Nanobody designs against a DUF3168 domain-containing protein

The target is a DUF3168 domain-containing protein, with the sequence: MIEAKINDTLKTLCDGRISPLVAEQGTQKPYICYTKVSEVYGDVMSGQSYVTYCFQIDVYAKTLFDAETISKQAYEALKPLKPFNVSNHHDYESDTGLYRATLEFFLLN

The starting nanobody, numbered sequentially rather than by an antibody scheme, is: QVQLVESGGGLAKPGGSLRLSCVATGTSSRPYIMGWYRQAPGKDRELVAEILVNGRENYADSVKGRFTISRDDAKNAVYLQMSDLKSEDTAVYYCNIEILYLRGRKVEEYQYWGQGTRVTVSS

The two are predicted to dock like this:
């Protein structure tokens, strides 16, 4: 399962505080959430098919520097999976008082 | 605007070789699929070869062992090395790329085509 590969890749970060979709209430900072945004199925040629996954990795931290640093570490850890069209951005969640660094990318399986 | 510039077509003798090139401009995104299609007079357009961003290659049965596809992502280019050409390879060859974009939480797929380059194989 592609989600298991993502989890295994990232689990050395944030002392293993890596959750699908959302983190449990009370999770210590920083932490990472990962989301499979979509699957795109390709055309079958000569009986072969392929699937492209779109993932979002959110790093939540008390400072922007920590969020961006951990996001960069996540990107480096993900390189063996050969992500493409990688982008990042960040924002601040006023409800939680946390910075969020978001990494978005595609994986072809 | 994404534009595909094709080159390398022309006249060849049976058994000869040609190398088609296609360069995509107007985008910084790596196409997840790049490929070549061909259309002979009176026939439907058919896939010749494609190469995915992970390097996986697919070929039509009629060209396996004779044609080789490759890509250079630094140039956003795709190539078709055609060897052991046969008269049945005569067609207009079209470059094709497919690009995925993430817009918000929605994946959008765009497909782009070149203008075509003519390959003629005759004695």
């Amino acid at each position: 399962m592609i989600e298991a590969k993502i989890n295994d890749t990232l689990k050395t970060l944030c002392d293993g505080r890596i959750s699908p979709l959302v983190a449990e209430q009370g999770t210590q900072k920083p932490y990472i959430c990962y989301t499979k945004v979509s699957e795109v199925y390709g055309d079958v040629m000569s009986g072969q098919s392929y699937v492209t996954y779109c993932f979002q990795i959110d790093v939540y931290a008390k400072t922007l520097f920590d969020a961006e640093t951990i996001s960069k570490q996540a990107y480096e850890a993900l390189k063996p999976l050969k992500p493409f069209n990688v982008s990042n951005h960040h924002d601040y969640e006023s409800d939680t008082g946390l910075y969020r660094a978001t990494l978005e990318f595609f994986l072809l399986n | 605007q994404v534009q595909l510039v094709e080159s390398g077509g022309g006249l060849a003798k049976p058994g000869g070789s040609l190398r088609l090139s296609c360069v995509a401009t107007g985008t910084s995104s790596r196409p997840y699929i790049m490929g070549w299609y061909r259309q002979a007079p009176g026939k439907d357009r058919e896939l010749v070869a494609e190469i995915l961003v992970n390097g996986r290659e697919n070929y039509a049965d009629s060209v396996k062992g004779r044609f080789t596809i490759s890509r250079d992502d630094a140039k956003n280019a795709v190539y078709l090395q055609m060897s052991d050409l046969k008269s049945e390879d005569t067609a207009v060859y079209y470059c094709n790329i497919e690009i995925l974009y993430l817009r918000g939480r929605k994946v959008e797929e765009y497909q782009y085509w070149g203008q075509g380059t003519r390959v003629t194989v005759s004695s």

All structures and outcomes here are computed predictions, not measurements.

The first design puts tryptophan in place of the nanobody's Tyr32 (CDR1) and leucine in place of Val53 (CDR2). The template, meaning the best design so far, is the starting nanobody, which the model cannot place reliably, so neither old residue has known contacts. Predicted affinity stays about level. The larger side chains do not settle the pose, and neither is kept.

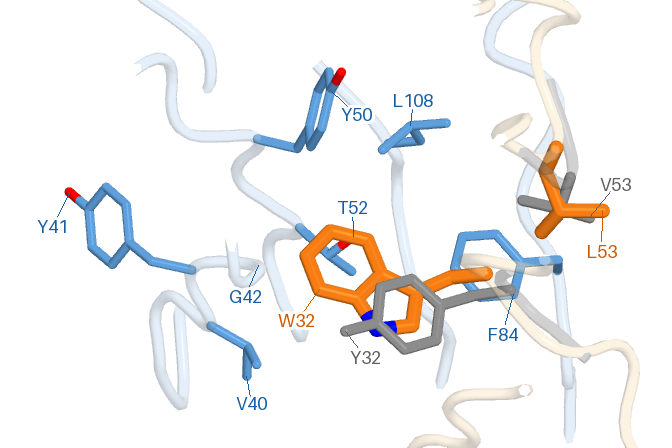
Tryptophan at 32 and leucine at 53 with target Tyr50, Thr52, Phe84 and Leu108; old side chains are gray, new ones orange and target residues blue. The close-ups each come from a single predicted structure, whose polar contacts are dashed; the discussion ignores those that don't recur across predictions.

In CDR3, valine goes in place of Leu100 and aspartate in place of Tyr101, both without known partners. The modelled interface deteriorates. Losing nonpolar surface may be the cost, but there is no dependable pose to show it.

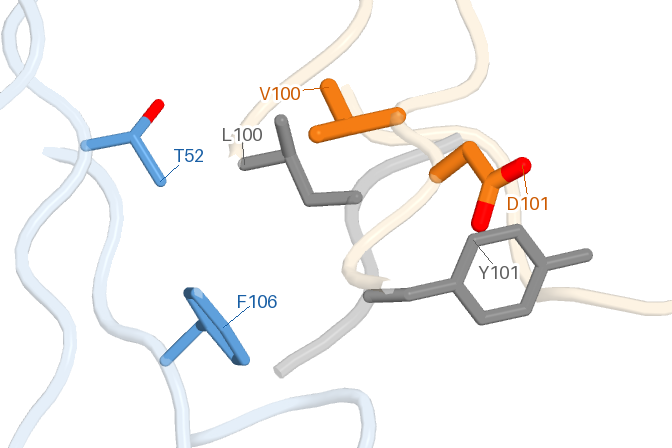
Valine at 100 and aspartate at 101, with target Thr52 and Phe106.

The next design has tyrosine in place of both Glu50 and Leu52 in CDR2, whose contacts are also undefined. It is less likely to bind, by the model. Two bulky rings could crowd this stretch, although the placement is too uncertain to tell.

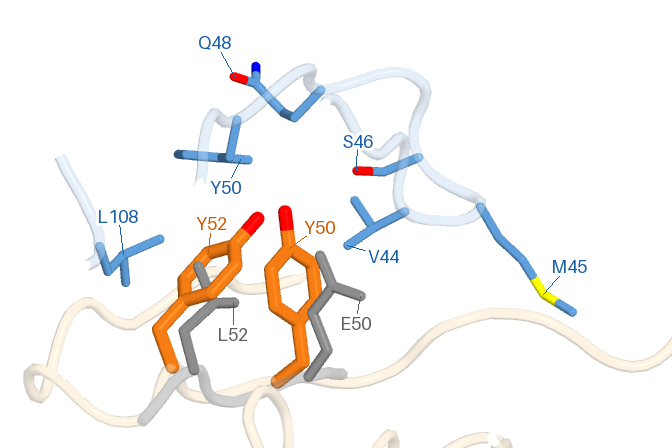
Tyrosines at 50 and 52, with target Val44, Met45, Tyr50 and Leu108.

Asparagine in place of Arg30 (CDR1) comes with isoleucine in place of Val53, again at positions with no assigned contacts. Predicted affinity hardly moves. Removing a charge and adding a carbon leave the pose unresolved, and the template stands.

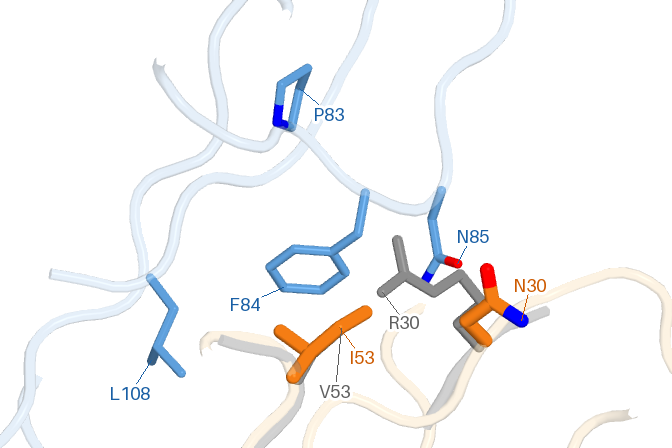
Asparagine at 30 and isoleucine at 53, with target Phe84, Asn85 and Leu108.

Another design takes methionine in place of Arg30 and tyrosine in place of Arg105 (CDR3), neither arginine having an established partner. The modelled interface is much the same. Shedding two positive charges brings no clear binding mode, and the pair is set aside.

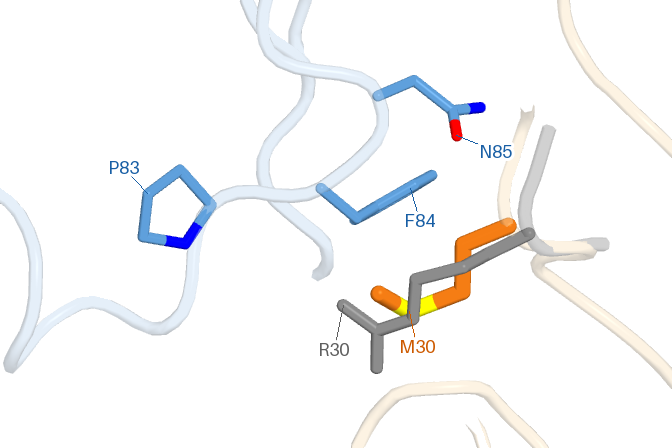
Methionine at 30, with target Pro83, Phe84 and Asn85.

Tryptophan in place of Asn54 (CDR2) is paired with glutamine in place of Arg105, on the same unplaced template. Predicted affinity falls. A large ring may suit position 54 poorly, but no reliable contacts separate the two substitutions.

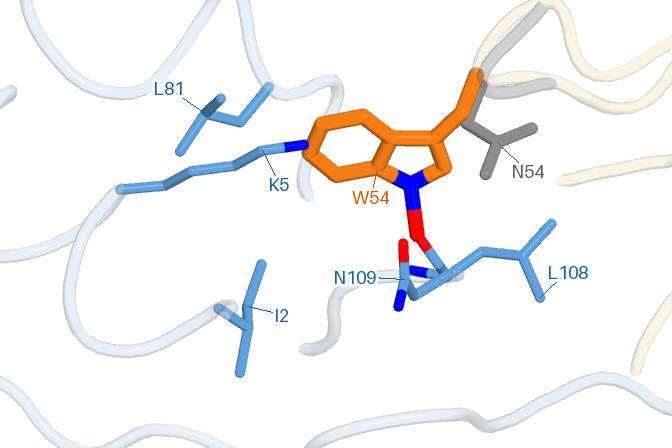
Tryptophan at 54 with target Ile2, Lys5, Leu81 and Leu108, the old binder overlaid on the new pose.

Within CDR3, histidine goes in place of Arg105 and tyrosine in place of Val107, whose surroundings are unknown. By the model, this design is less likely to bind. Both new side chains are rigid rings that may be harder to fit, though the pose remains uncertain.

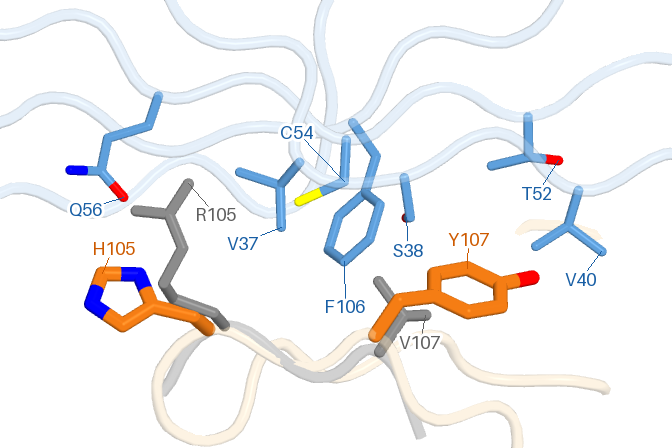
Histidine at 105 and tyrosine at 107, with target Ser38, Val40, Gln56 and Phe106.

Methionine in place of Val53 and arginine in place of Tyr59 alter two CDR2 residues with no defined contacts. The modelled interface deteriorates and stays poorly defined. Since designs with leucine or isoleucine at 53 hold level, suspicion leans toward the arginine, without proof.

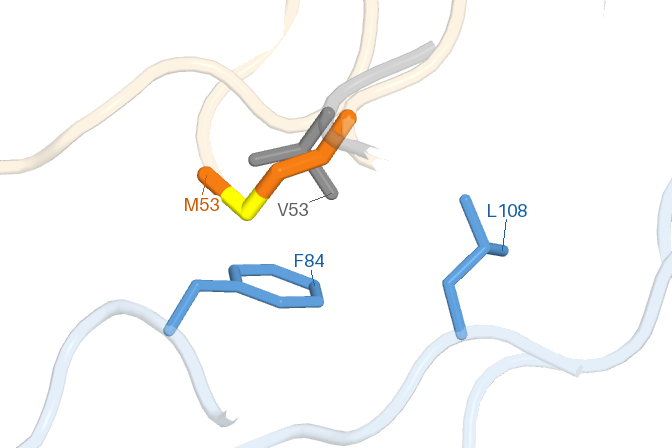
Methionine at 53, with target Phe84 and Leu108.

Aspartate goes in place of Ser29 (CDR1) and serine in place of Arg56 (CDR2), neither with a known partner. Predicted affinity is essentially unchanged. A pose does emerge, with Asp29 against target Asn85 and Ser56 making no lasting contact, but the design does not replace the template.

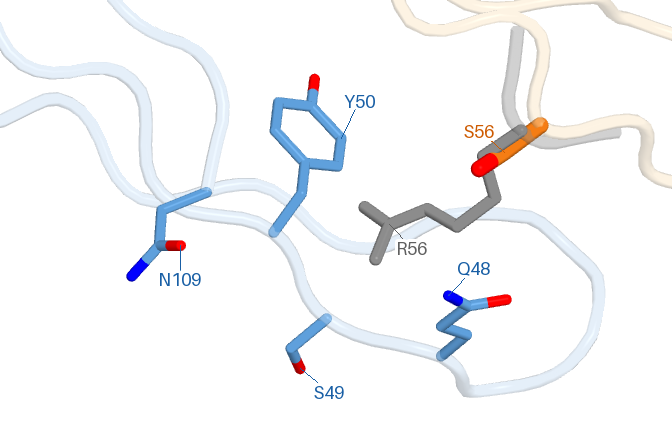
Serine at 56, with target Gln48, Ser49, Tyr50 and Asn109.

The template's contacts are therefore still unknown when aspartate goes in place of Leu52 and isoleucine in place of Arg56. Predicted affinity falls, and no firm pose results. If position 52 faces nonpolar surface, a carboxylate would be costly to bury there.

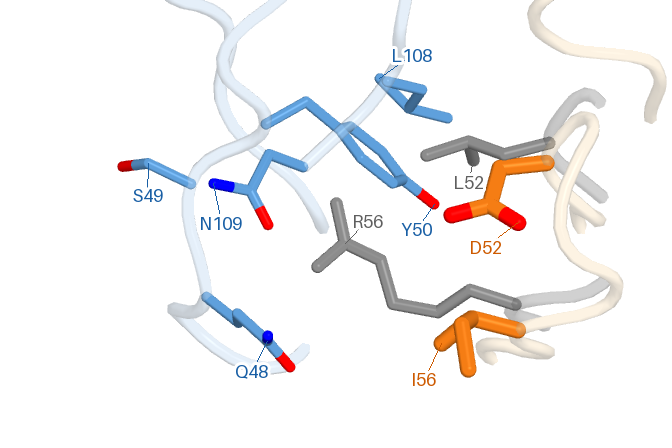
Aspartate at 52 and isoleucine at 56, with target Tyr50, Leu108 and Asn109.

Aspartate in place of Leu52 returns, now with tryptophan in place of Tyr101, both old residues still unplaced. The model again finds the design less likely to bind, and cannot position it. Every design that gives up Leu52 has lost ground, which suggests that a medium aliphatic side chain suits it, though it never changes alone.

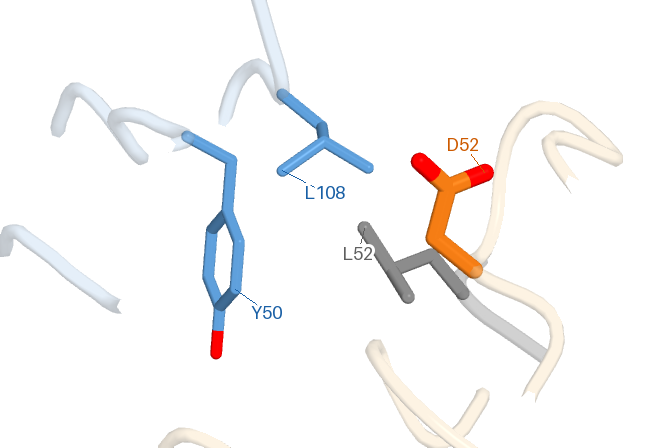
Aspartate at 52, with target Tyr50 and Leu108.

Serine in place of Arg30 accompanies phenylalanine in place of Tyr59, neither having assigned contacts. The modelled interface neither gains nor loses appreciably. The pose stays unsettled and the template remains, though the Tyr59 hydroxyl appears dispensable.

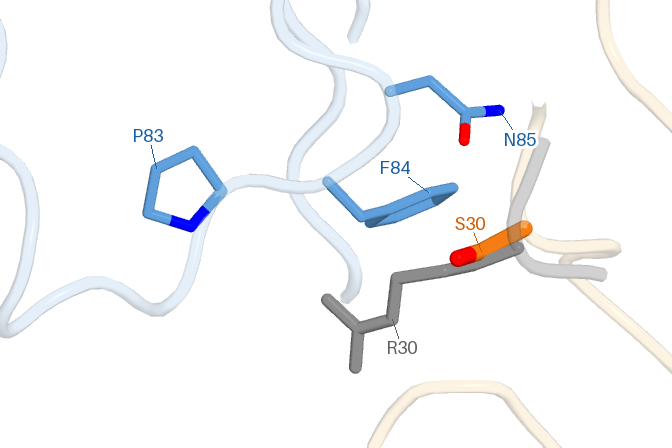
Serine at 30, with target Pro83, Phe84 and Asn85.

Next come isoleucine in place of Arg30 and aspartate in place of Asn54, both without known contacts. The modelled interface improves, and this design becomes the template. Ile30 forms a backbone hydrogen bond to target Asn85, and Asp54 rests against target Leu108. Designs with asparagine, methionine or serine at 30 gain nothing, so losing the arginine seems insufficient. The branched isoleucine may steady the backbone, or Asp54 may be responsible.

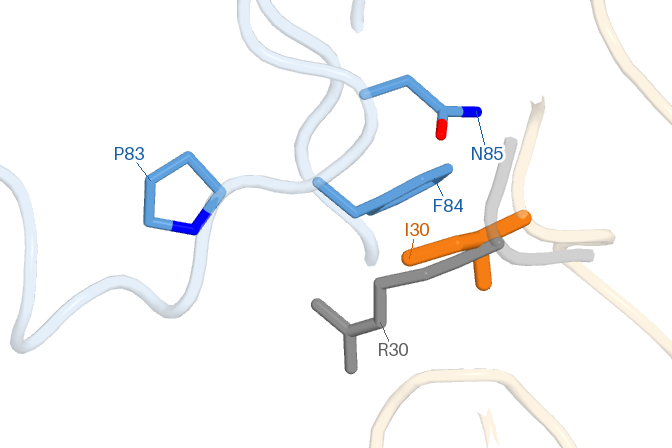
Isoleucine at 30, with target Pro83, Phe84 and Asn85.

Tryptophan goes in place of Ser29, which only grazes target Asn85, and aspartate in place of Gln111, a CDR3 residue with no persistent target contact. Predicted affinity rises, and both substitutions are carried forward. Trp29 lies against target Asn85 and Phe106, and the nanobody's Leu100 now reaches target Val40. The broad indole ring plausibly covers surface that serine cannot. Asp111 stays off the target, but an indirect contribution is possible.

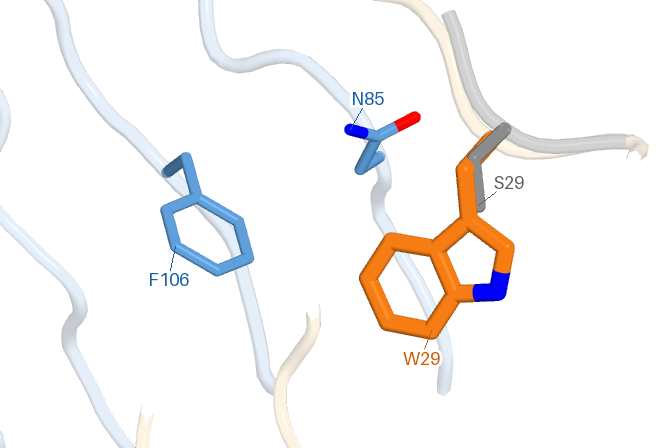
Tryptophan at 29, with target Asn85 and Phe106.

The following design has glycine in place of Val53, which sits against target Phe84 and Leu108, and lysine in place of Arg56, which hydrogen-bonds to the backbone of target Asn109. The modelled interface deteriorates sharply, and the pose is no longer reliable. Glycine removes a hydrophobic contact and loosens the loop, the likelier cause given that an earlier design tolerates serine at 56. Lysine may add to the loss.

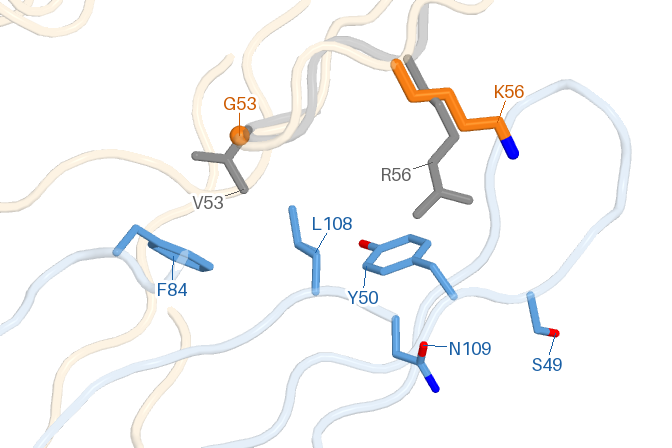
Glycine at 53 and lysine at 56, with target Phe84, Leu108 and Asn109.

Valine in place of Leu102 and tyrosine in place of Val107 change CDR3 where it meets the target's strands. Leu102 touches target Cys54, Glu104 and Phe106, and Val107 touches Ser38, Cys54 and Phe106. Predicted affinity falls. Val102 keeps the same partners, Tyr107 trades Cys54 for Val40, and the nanobody's Trp29 loses target Phe106. Both designs with Tyr107 fare worse, so the ring may be too large here, although the shorter Val102 could also fit less snugly.

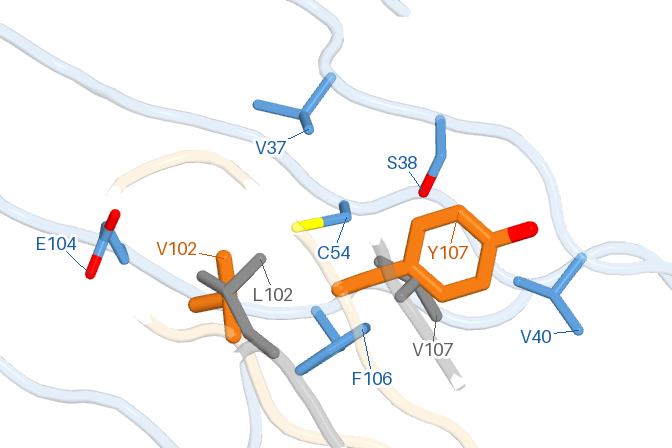
Valine at 102 and tyrosine at 107, with target Ser38, Val40, Cys54, Glu104 and Phe106.

Methionine goes in place of Ile33, a CDR1 residue lying against target Tyr50, and phenylalanine in place of Val53, which contacts target Phe84 and Leu108. The design is about as likely to bind as the template, by the model, and is not adopted. Met33 only brushes Tyr50, while Phe53 keeps Phe84 but loses Leu108. Position 53 seems to accept larger hydrophobic groups without profiting from them.

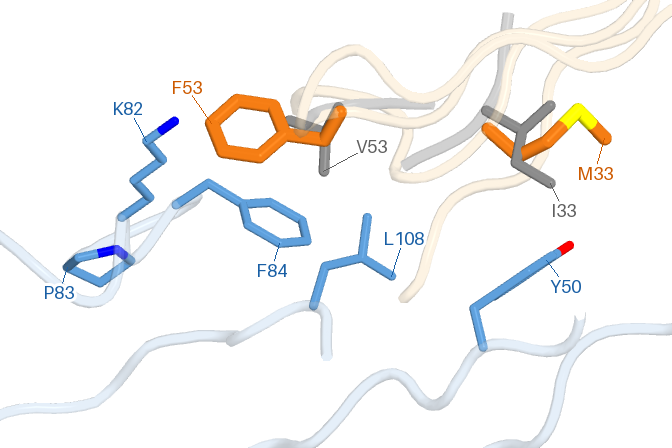
Methionine at 33 and phenylalanine at 53, with target Tyr50, Phe84 and Leu108.

Serine in place of Asn58, a CDR2 residue touching target Val44, is combined with threonine in place of Tyr101, which has little contact with target Phe106. The modelled interface improves, giving a new template. Ser58 meets target Met45, as does the nanobody's Glu50, while Thr101 remains at the fringe of Phe106. The smaller serine may let CDR2 settle against the Met45 loop, but threonine could also help by shaping CDR3.

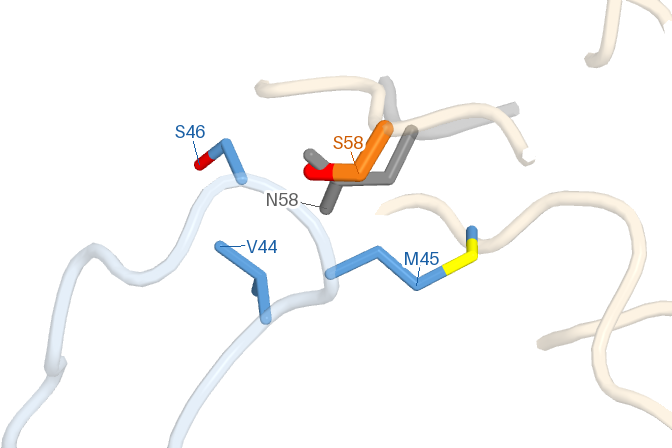
Serine at 58, with target Val44, Met45 and Ser46.

Aspartate goes in place of Tyr32, which leans on target Tyr50 and Phe84, and arginine in place of Gly104, a CDR3 residue that skims target Glu104. Predicted affinity holds roughly steady, so the template stays. Asp32 keeps Phe84 and hydrogen-bonds to target Thr52, perhaps offsetting the lost contact with Tyr50. Arg104 finds no stable partner, despite the target glutamate's opposite charge.

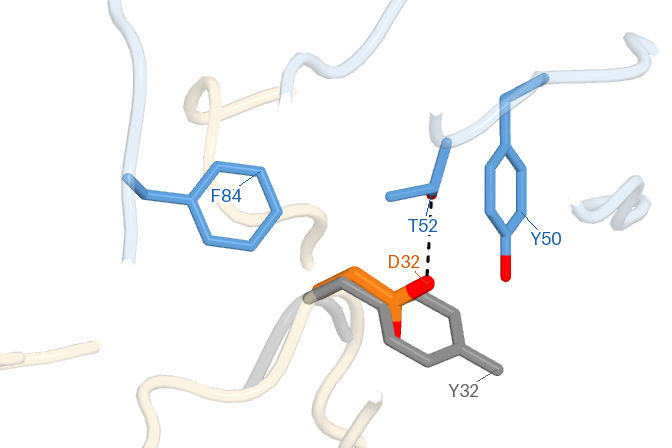
Aspartate at 32, with target Tyr50, Thr52 and Phe84.

The best design overall carries Trp29, Ile30, Asp54, Ser58, Thr101 and Asp111. It is far more likely to bind than the starting nanobody, by the model, although its interface is predicted with only moderate confidence. Its sequence is: QVQLVESGGGLAKPGGSLRLSCVATGTSWIPYIMGWYRQAPGKDRELVAEILVDGRESYADSVKGRFTISRDDAKNAVYLQMSDLKSEDTAVYYCNIEILTLRGRKVEEYDYWGQGTRVTVSS

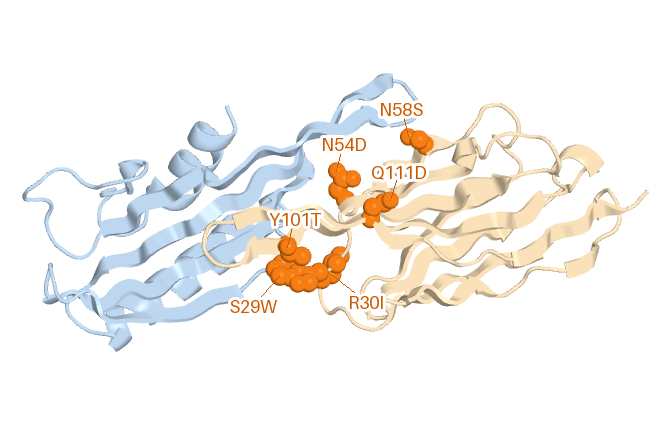
The final complex, with the target pale blue, the nanobody pale orange and side chains that differ from the start as orange spheres.

The predictions favor a binder that covers the target's largely nonpolar strand surface and the adjoining loops. In CDR1, they favor a large aromatic at 29 and isoleucine at 30, both at target Asn85, the latter through a backbone hydrogen bond. Tyr32 and Ile33 cover target Tyr50, though both positions tolerate some change.

In CDR2, they favor leucine at 52 against target Val44, Tyr50 and Leu108, a hydrophobic residue at 53 against Phe84 and Leu108, and aspartate at 54 beside Leu108. Target Met45 is held by a small serine at 58, framework Leu47, and Glu50, which hydrogen-bonds to its backbone. In CDR3, aliphatic Leu100, Leu102 and Val107 between them cover target Ser38, Val40, Thr52, Cys54, Glu104 and Phe106, while Arg105 hydrogen-bonds to target Gln56. Threonine suffices at 101.

The predictions argue most strongly against glycine at 53 combined with lysine at 56. They also disfavor aspartate or tyrosine at 52, tryptophan at 54, tyrosine at 107 and shortening the leucines at 100 or 102. Because every substitution comes with a partner, these single-position preferences remain inferences.